# Nanobody replacements against a DUF5666 domain-containing protein

The target was a DUF5666 domain-containing protein from Pseudomonadota.

Target sequence: MNFSYLYKPLPLFITLTLGVIVNPATGHHGFSNHFDPNQETSIEGTVTQYEFRNPHVLIHIDVINLQGNTEKWLIESAAVTTFYREGGLSQDSLKPGDFIIVRGHPSRHGAPEMRLNWIRFPNGDEMQRGSPVLEVPFL

Starting nanobody, numbered sequentially rather than by an antibody scheme: EVQLVESGGGLVQAGGSLRLFCAASGFEVRFFDMAWLRQAPGKRREWVALISSNGNTKYADSVKDRFTISRDNAKNTVSLQMNSLKPEDTAIYFCARVLLFNQILWGQGTQVTVSS

The predicted pose of the binder on its target:
Amino acid sequence: MNFSYLYKPLPLFITLTLGVIVNPATGHHGFSNHFDPNQETSIEGTVTQYEFRNPHVLIHIDVINLQGNTEKWLIESAAVTTFYREGGLSQDSLKPGDFIIVRGHPSRHGAPEMRLNWIRFPNGDEMQRGSPVLEVPFL
Amino acid sequence: EVQLVESGGGLVQAGGSLRLFCAASGFEVRFFDMAWLRQAPGKRREWVALISSNGNTKYADSVKDRFTISRDNAKNTVSLQMNSLKPEDTAIYFCARVLLFNQILWGQGTQVTVSS
């Protein structure tokens, strides 16, 4: 069928950067260890939980895959204090049941996780946080 | 339900032009990376052109300067203008939504045949 679900092994774009970013709170690893800053993708789904708290605002969404199954995604964003200072997300920005589109940096390891760069809210408003990245997919 | 429907394929003489269309439903193309892929007989499927949600484009070297991907957000379509066609461009062409790094939704495809 022409709606085939092509799934290739992830060619991990592990940039072989020579440095490991060492954080004094080394228990959670740096952004670039978990998320690939050179990649960007979009997903859409239904919010199941919205955690507006430090150290990261977290958005849980259900994404329906091509087989009709639910994948549970975690979308990680900045700390609450960043949003108080700069605007964007607030405690009331999202609720369970909201349908959203998000774009951001995927997990280096193929986990259903993303670091938020951009979001479209249910009312059609958009928020950009990071610089966009264009990547050619491996097929 | 998410669907991609390709059209505009056909038989064309070498050196000619053809424009492919991709009608999307169930989502808005402007928010996603969209691509054209192709598969020639006996060959692997290969990417041809990509347009990002931000409007940036990339092309395979074999089609660069001959093919142009574009998007019409109002009609919810993606197009591929193919100029200076060669027999080696003969393939089934697929429109695709790039969902994840290794996940691609594509349509049924449209046949392009370039005669010498």
């Amino acid at each position: 069928m022409n709606f085939s679900y092509l799934y290739k092994p992830l060619p991990l774009f592990i940039t072989l950067t020579l440095g490991v970013i060492v954080n004094p709170a080394t228990g959670h690893h740096g952004f670039s260890n978990h998320f690939d800053p050179n990649q960007e993708t979009s997903i859409e789904g239904t919010v199941t939980q919205y955690e507006f708290r430090n150290p990261h605002v977290l958005i849980h969404i259900d994404v329906i895959n091509l087989q009709g199954n639910t994948e549970k995604w975690l979308i990680e964003s900045a700390a609450v204090t960043t949003f108080y200072r700069e605007g964007g997300l607030s405690q009331d920005s999202l609720k369970p049941g909201d349908f959203i589109i998000v774009r951001g940096h995927p997990s280096r390891h193929g986990a259903p996780e993303m670091r938020l760069n951009w979001i479209r809210f249910p009312n059609g408003d958009e928020m950009q946080r990071g610089s966009p990245v264009l990547e050619v997919p491996f097929l | 339900e998410v669907q991609l429907v390709e059209s505009g394929g056909g038989l064309v003489q070498a050196g000619g032009s053809l424009r492919l269309f991709c009608a999307a439903s169930g989502f808005e193309v402007r928010f996603f990376d969209m691509a054209w892929l192709r598969q020639a007989p006996g060959k692997r499927r290969e990417w041809v052109a990509l347009i990002s949600s931000n409007g940036n484009t990339k092309y395979a070297d074999s089609v660069k300067d001959r093919f142009t991907i574009s998007r019409d957000n109002a009609k919810n379509t993606v197009s591929l203008q193919m100029n200076s066609l060669k027999p080696e461009d003969t393939a089934i062409y697929f429109c695709a939504r790039v969902l994840l790094f290794n996940q691609i939704l594509w349509g049924q495809g449209t046949q392009v045949t370039v005669s010498s």

All structures and binding effects described here were computed, and none was measured.

1. The first mutant combined Ser52Phe in CDR2 with Gln103Ile in CDR3, and its predicted affinity was much lower than that of the starting nanobody. Ser52 had rested against target Leu134, while Gln103 only grazed target Glu71. The mutant could not be placed reliably on the target, and the effects of the two replacements could not be separated.

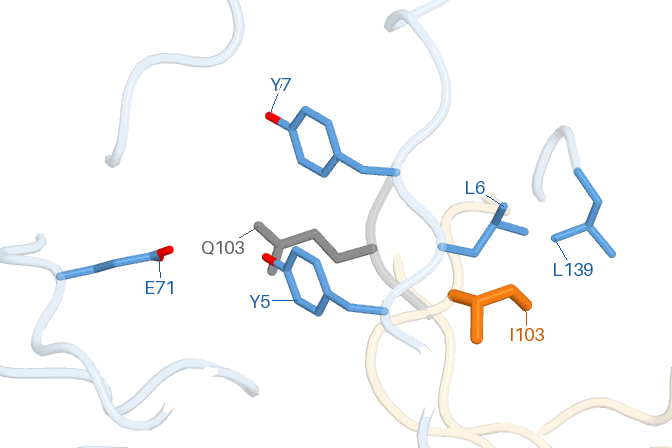
Gln103Ile laid onto the parent pose near target Leu6, Glu71 and Leu139, with the old side chain gray, the new one orange and target residues blue. The close-ups each come from a single predicted structure, whose polar contacts are dashed; some don't hold up in repeat predictions, and the text doesn't count them.

2. Asp33Asn, in CDR1, lowered predicted affinity sharply. Asp33 had formed a salt bridge with Arg103 on a target strand. The mutant had no dependable pose, but since asparagine keeps roughly the shape of aspartate, the missing negative charge was the likely cause.

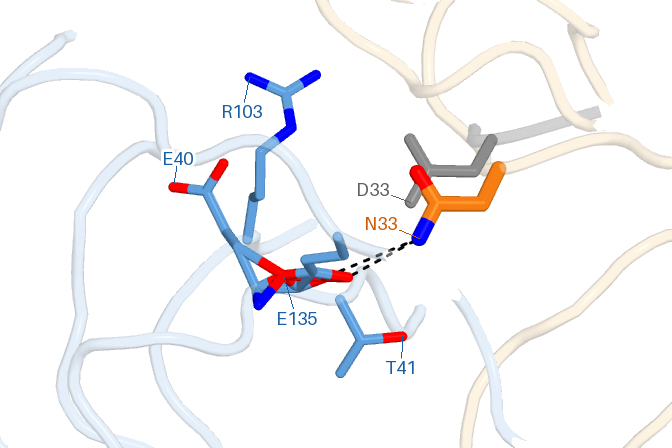
Asp33Asn with target Glu40, Thr41, Arg103 and Glu135.

3. With Ile104Leu in CDR3, predicted affinity fell far below that of the parent sequence. Ile104 had lain against target Leu139, and the mutant's binding mode was uncertain. Leucine is similarly hydrophobic but branches farther from the backbone, so its shape may have fitted poorly in this particular pose.

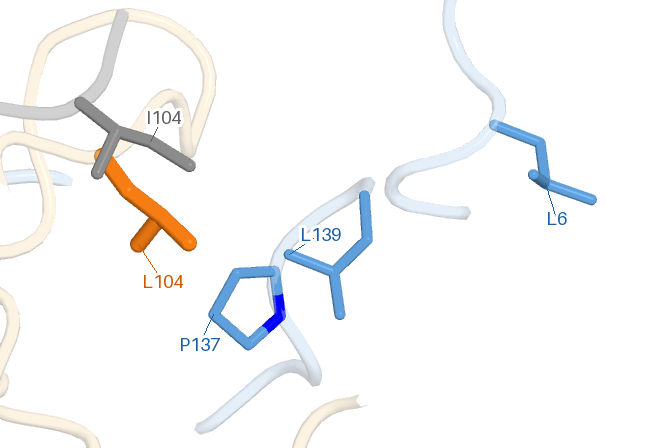
Ile104Leu with target Leu6, Pro137 and Leu139.

4. The CDR2 replacement Lys58Gln gave a much lower predicted affinity. Lys58 had run alongside Leu134 and Val136 in a loop near the target's C terminus. Its long aliphatic stem may have offered packing that glutamine could not, although no trustworthy model of the new complex emerged.

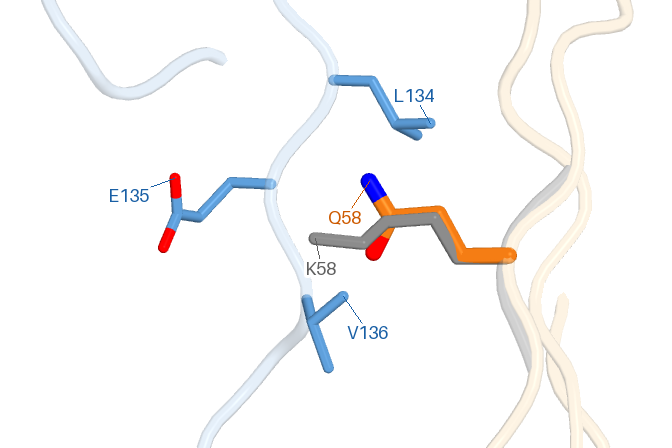
Lys58Gln laid onto the parent pose beside target Leu134, Glu135 and Val136.

5. Ser52Ala in CDR2 and Ile104Asn in CDR3 together left predicted affinity far lower. The original residues had touched target Leu134 and Leu139, respectively, and the mutant found no convincing placement. A polar amide would be a poor partner for leucine, but neither replacement was tested alone.

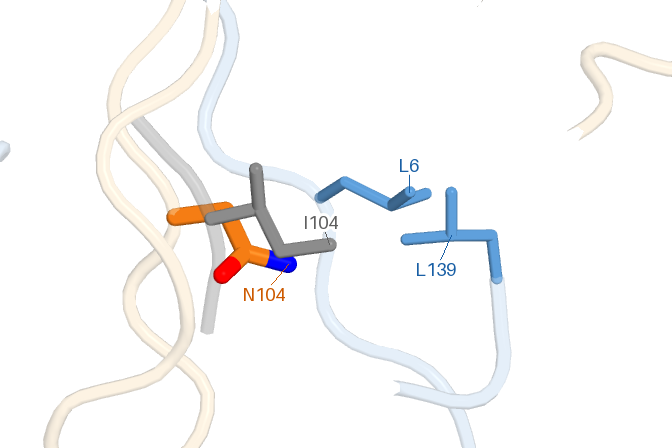
Ile104Asn laid onto the parent pose near target Leu6 and Leu139.

6. Phe101Val, in CDR3, left predicted affinity essentially unchanged. Phe101 had lacked a steady partner, whereas valine met target Trp73 in a shifted pose. Binder Asn56 gained a hydrogen bond to the backbone of target Leu134, binder Leu50 traded target Leu134 and Pro137 for Val136, and binder Trp47 lost its contact with that valine. Gains and losses apparently cancelled, and the parent sequence was kept.

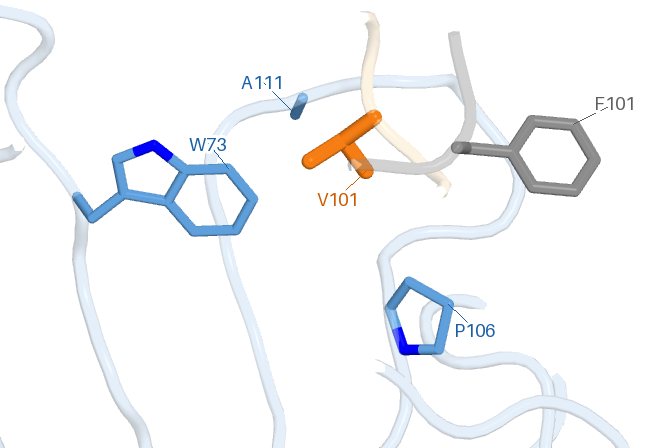
Phe101Val near target Trp73, Pro106 and Ala111, with the old binder laid onto the new pose.

7. For Ser53Gln in CDR2, predicted affinity was much lower. Ser53 had made a hydrogen bond to target Arg103, the partner of binder Asp33. The longer glutamine may have crowded that pairing, though the modelled complex was too uncertain to show it.

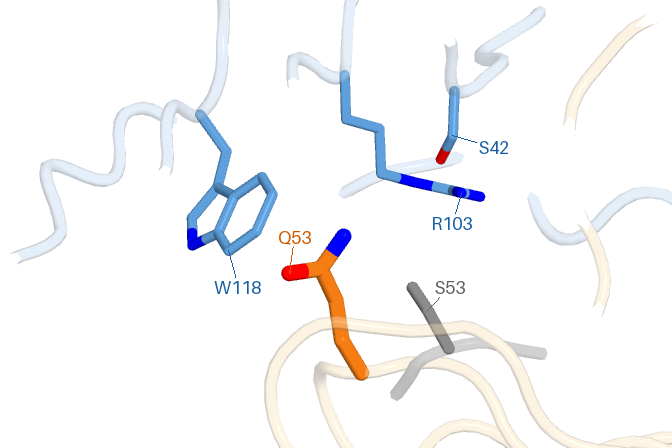
Ser53Gln with target Ser42, Arg103 and Trp118.

8. The Phe101Arg mutant had a lower predicted affinity than the parent sequence. Phe101 had no stable contact to lose, and the mutant's pose was unresolved, so the contacts did not explain the result. Since valine had been tolerated at this CDR3 position, arginine's charge or length may have been responsible.

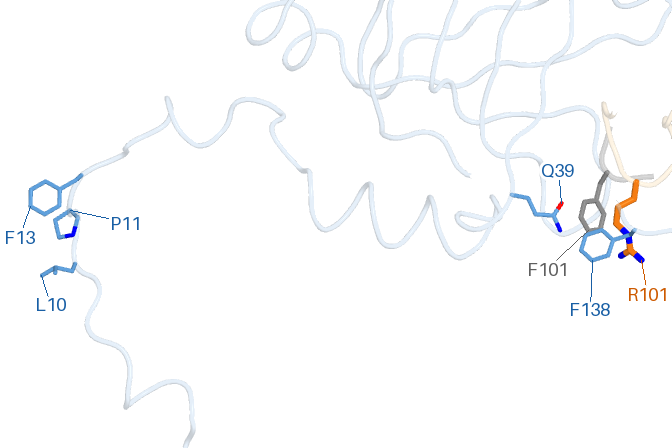
Phe101Arg with target Leu10, Pro11, Phe13, Gln39 and Phe138.

9. Two CDR1 replacements, Gly26Leu and Phe31Leu, brought a steep drop in predicted affinity. Gly26 had only brushed target Glu44, but Phe31 had nestled against target Ile101, Trp118 and Arg120, with a backbone hydrogen bond to target Ser42. No credible pose remained. Losing the aromatic ring could account for this, as could losing glycine's backbone freedom.

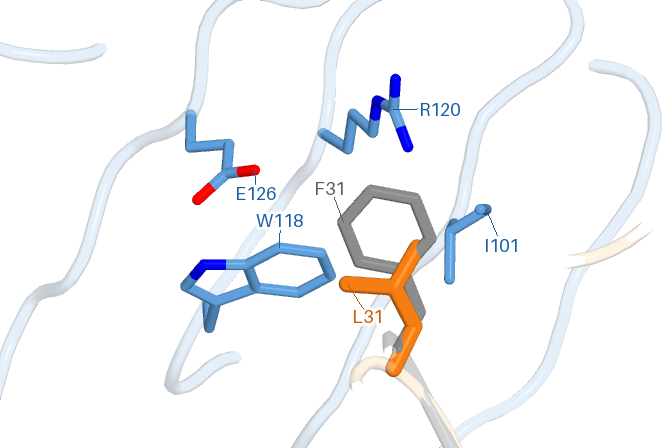
Phe31Leu with target Ile101, Trp118, Arg120 and Glu126.

10. When Asp33Arg in CDR1 was paired with Leu105Asn in CDR3, predicted affinity was far lower. The first put a positive charge where aspartate had paired with target Arg103, and the second put a polar group where leucine had met target Leu66. Either could have been harmful, and the mutant could not be positioned with confidence.

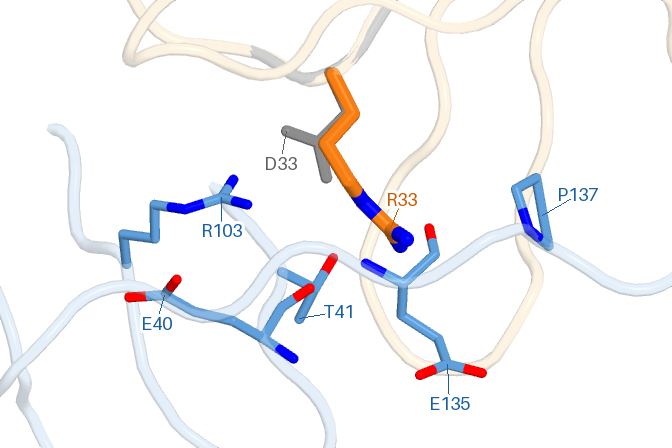
Asp33Arg laid onto the parent pose near target Glu40, Arg103 and Glu135.

11. Phe32Trp in CDR1 and Ser53Ala in CDR2 together raised predicted affinity. Trp32 covered the same target strand residues as phenylalanine, Ser42, Ile43 and Glu44, with a broader ring. Ala53 leaned on target Arg103 in place of serine's hydrogen bond. As the pose shifted, binder Asn54 gained a hydrogen bond to target Glu40, binder Leu50 moved from target Leu134 and Pro137 to Val136 and Phe138, and binder Trp47 left target Val136. Neither replacement could be credited alone, and both entered the parent sequence.

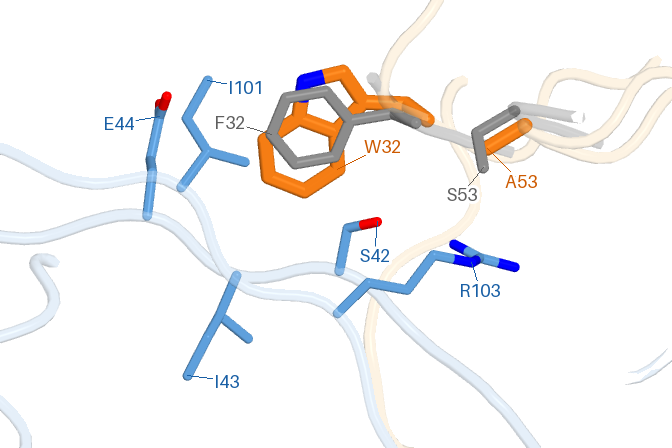
Phe32Trp and Ser53Ala with target Ser42, Ile43, Glu44, Ile101 and Arg103.

12. Lys58Leu gave a lower predicted affinity than the new parent sequence. The CDR2 lysine had by then been lying against target Val136 and Phe138, and the mutant had no well-defined pose. Hydrophobicity alone seemed insufficient, and as glutamine had also fared badly, lysine's reach or charge probably mattered.

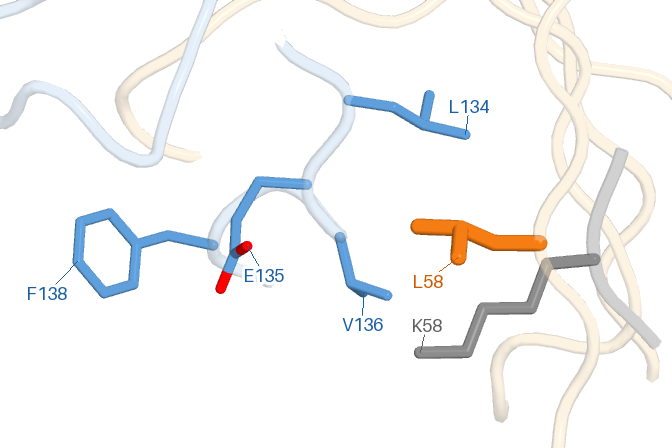
Lys58Leu with target Leu134, Glu135, Val136 and Phe138.

13. With Asp33Gly in CDR1, predicted affinity dropped a long way. Glycine removed the side chain that paired with target Arg103, and no reliable complex was modelled. Asparagine, arginine and glycine all lack the carboxylate, which pointed to that salt bridge as an anchor.

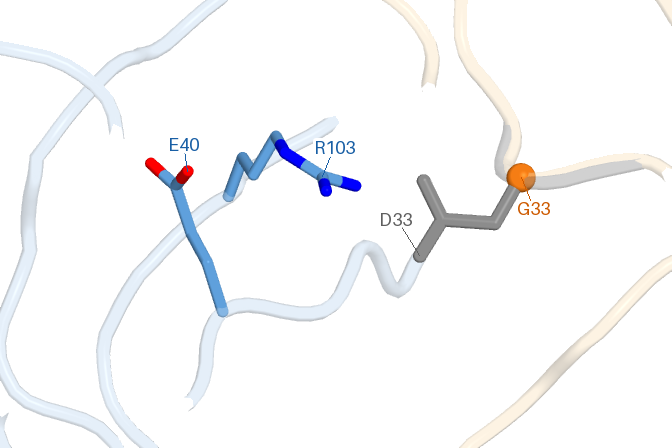
Asp33Gly laid onto the parent pose near target Glu40 and Arg103.

14. Ile104Leu was made again, now alongside Trp32 and Ala53, and predicted affinity was higher. Isoleucine and leucine each made only glancing contact with target Leu66, so direct contacts did not explain the gain, although the pose shifted. Binder position 104 no longer rested on target Leu139 as it had in the starting design, which may be why the same replacement behaved differently. Leu104 was carried forward.

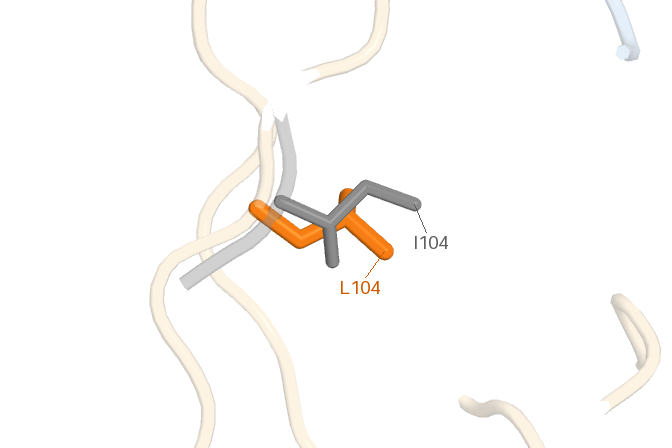
Ile104Leu, with no target residue close enough to be drawn.

15. Leu100Pro, in CDR3, made predicted affinity much higher. Proline kept leucine's contacts with target Thr41, Ile43 and Trp73. Nearby, binder Phe101 gained a contact with target Ala111, while binder Gln103 lost one with target Leu66. Proline restricts the backbone and may have held CDR3 in a shape suited to this surface. This mutant became the parent sequence.

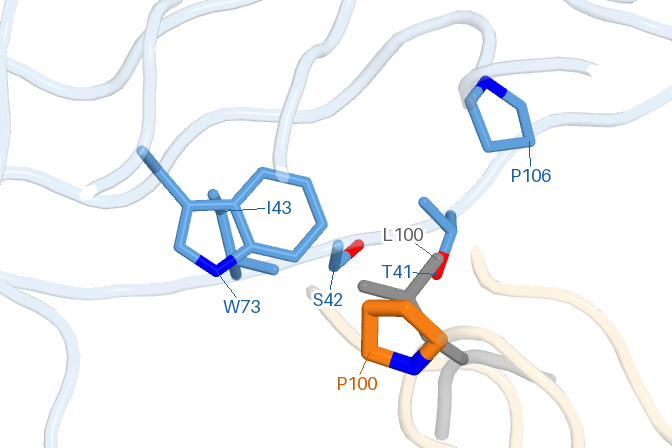
Leu100Pro with target Thr41, Ser42, Ile43, Trp73 and Pro106.

16. The CDR1 replacement Trp32Thr greatly lowered predicted affinity. Tryptophan had spanned target Ser42, Ile43 and Glu44, whereas threonine held no lasting contact and the nanobody adopted a different pose. A small polar side chain apparently could not stand in for an aromatic face against this strand.

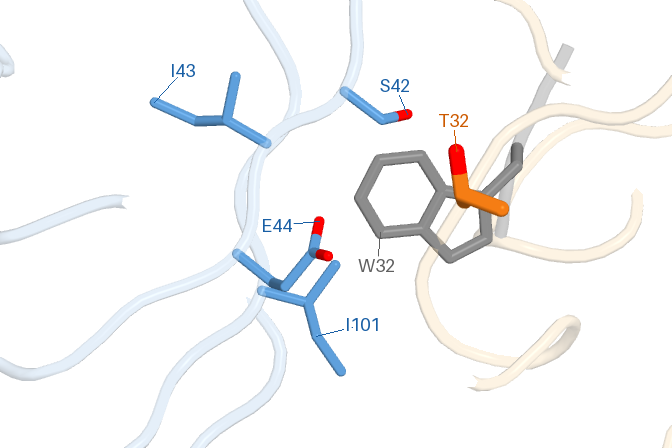
Trp32Thr with target Ser42, Ile43, Glu44 and Ile101.

17. After Leu99Tyr in CDR3, predicted affinity was about the same. Both side chains sat against Leu66 in a target loop, though the pose shifted. The ring and hydroxyl found no additional partner, and Leu99 stayed in the parent sequence.

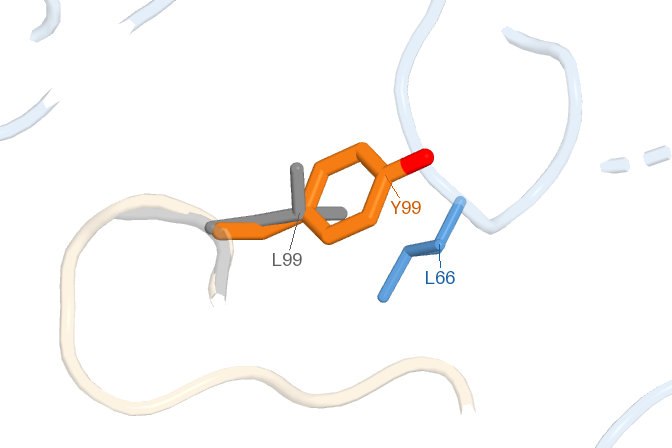
Leu99Tyr with target Leu66.

18. Arg97Thr, at the start of CDR3, resulted in a far lower predicted affinity. Arg97 had formed a salt bridge with target Glu44, which short, neutral threonine cannot reproduce. That loss was the probable cause, although the mutant's placement was too doubtful to interpret.

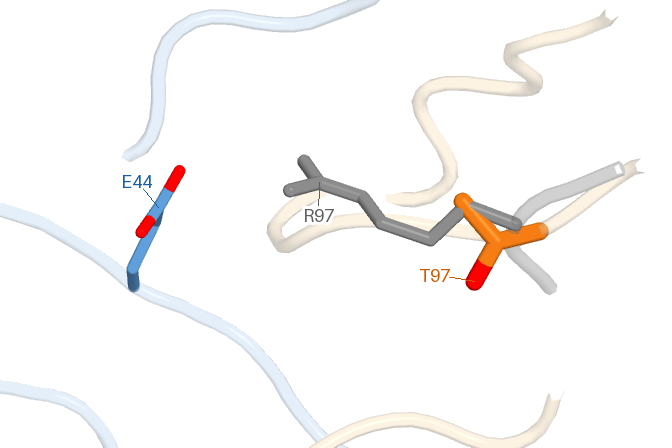
Arg97Thr laid onto the parent pose beside target Glu44.

The best design overall was mutant 15, carrying Phe32Trp, Ser53Ala, Leu100Pro and Ile104Leu. Its predicted affinity was far higher than that of the starting nanobody, and its interface was modelled with confidence.

Final sequence: EVQLVESGGGLVQAGGSLRLFCAASGFEVRFWDMAWLRQAPGKRREWVALISANGNTKYADSVKDRFTISRDNAKNTVSLQMNSLKPEDTAIYFCARVLPFNQLLWGQGTQVTVSS

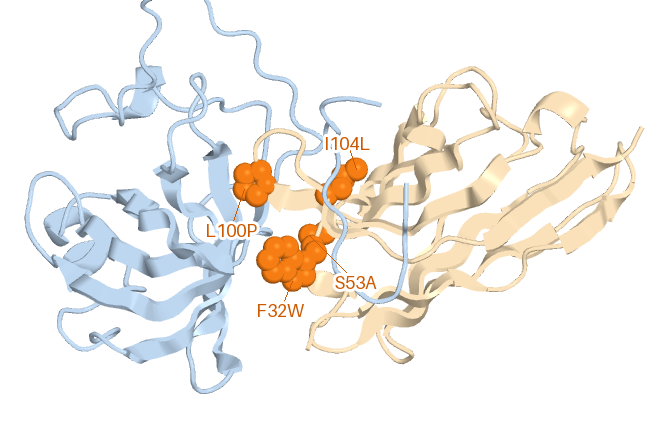
The whole final complex, with the target pale blue, the binder pale orange and the side chains that differ from the start as orange spheres.

Against this target, the predictions favored a binder with two complementary charges: Asp33 facing target Arg103, and Arg97 facing target Glu44. Binder Glu28 and Arg30 added salt bridges to target Arg120 and Glu126, respectively, but were never varied. The favored CDR1 was also aromatic, with Trp32 across target Ser42 to Glu44 and Phe31 against target Ile101, Trp118 and Arg120, although Phe31 was changed only in a double mutant.

In CDR3, the predictions strongly favored proline at position 100, against target Thr41, Ile43 and Trp73. Beside it, binder Phe101 reached target Trp73, Pro106, Gly110 and Ala111, while binder Leu99 and Leu105 met target Leu66, with tyrosine tolerated at 99. In CDR2, they favored a small residue at 53 and lysine at 58, the latter joining binder Trp47, Leu50 and Asn56 along the target's hydrophobic C-terminal loop.

The changes to avoid, on these predictions, were removing the charge at binder position 33 or 97, or introducing threonine at 32, glutamine at 53, glutamine or leucine at 58, or arginine at 101. Leucine at 104 was favored only once Trp32 and Ala53 were present, so a replacement's predicted effect could reverse with the sequence around it.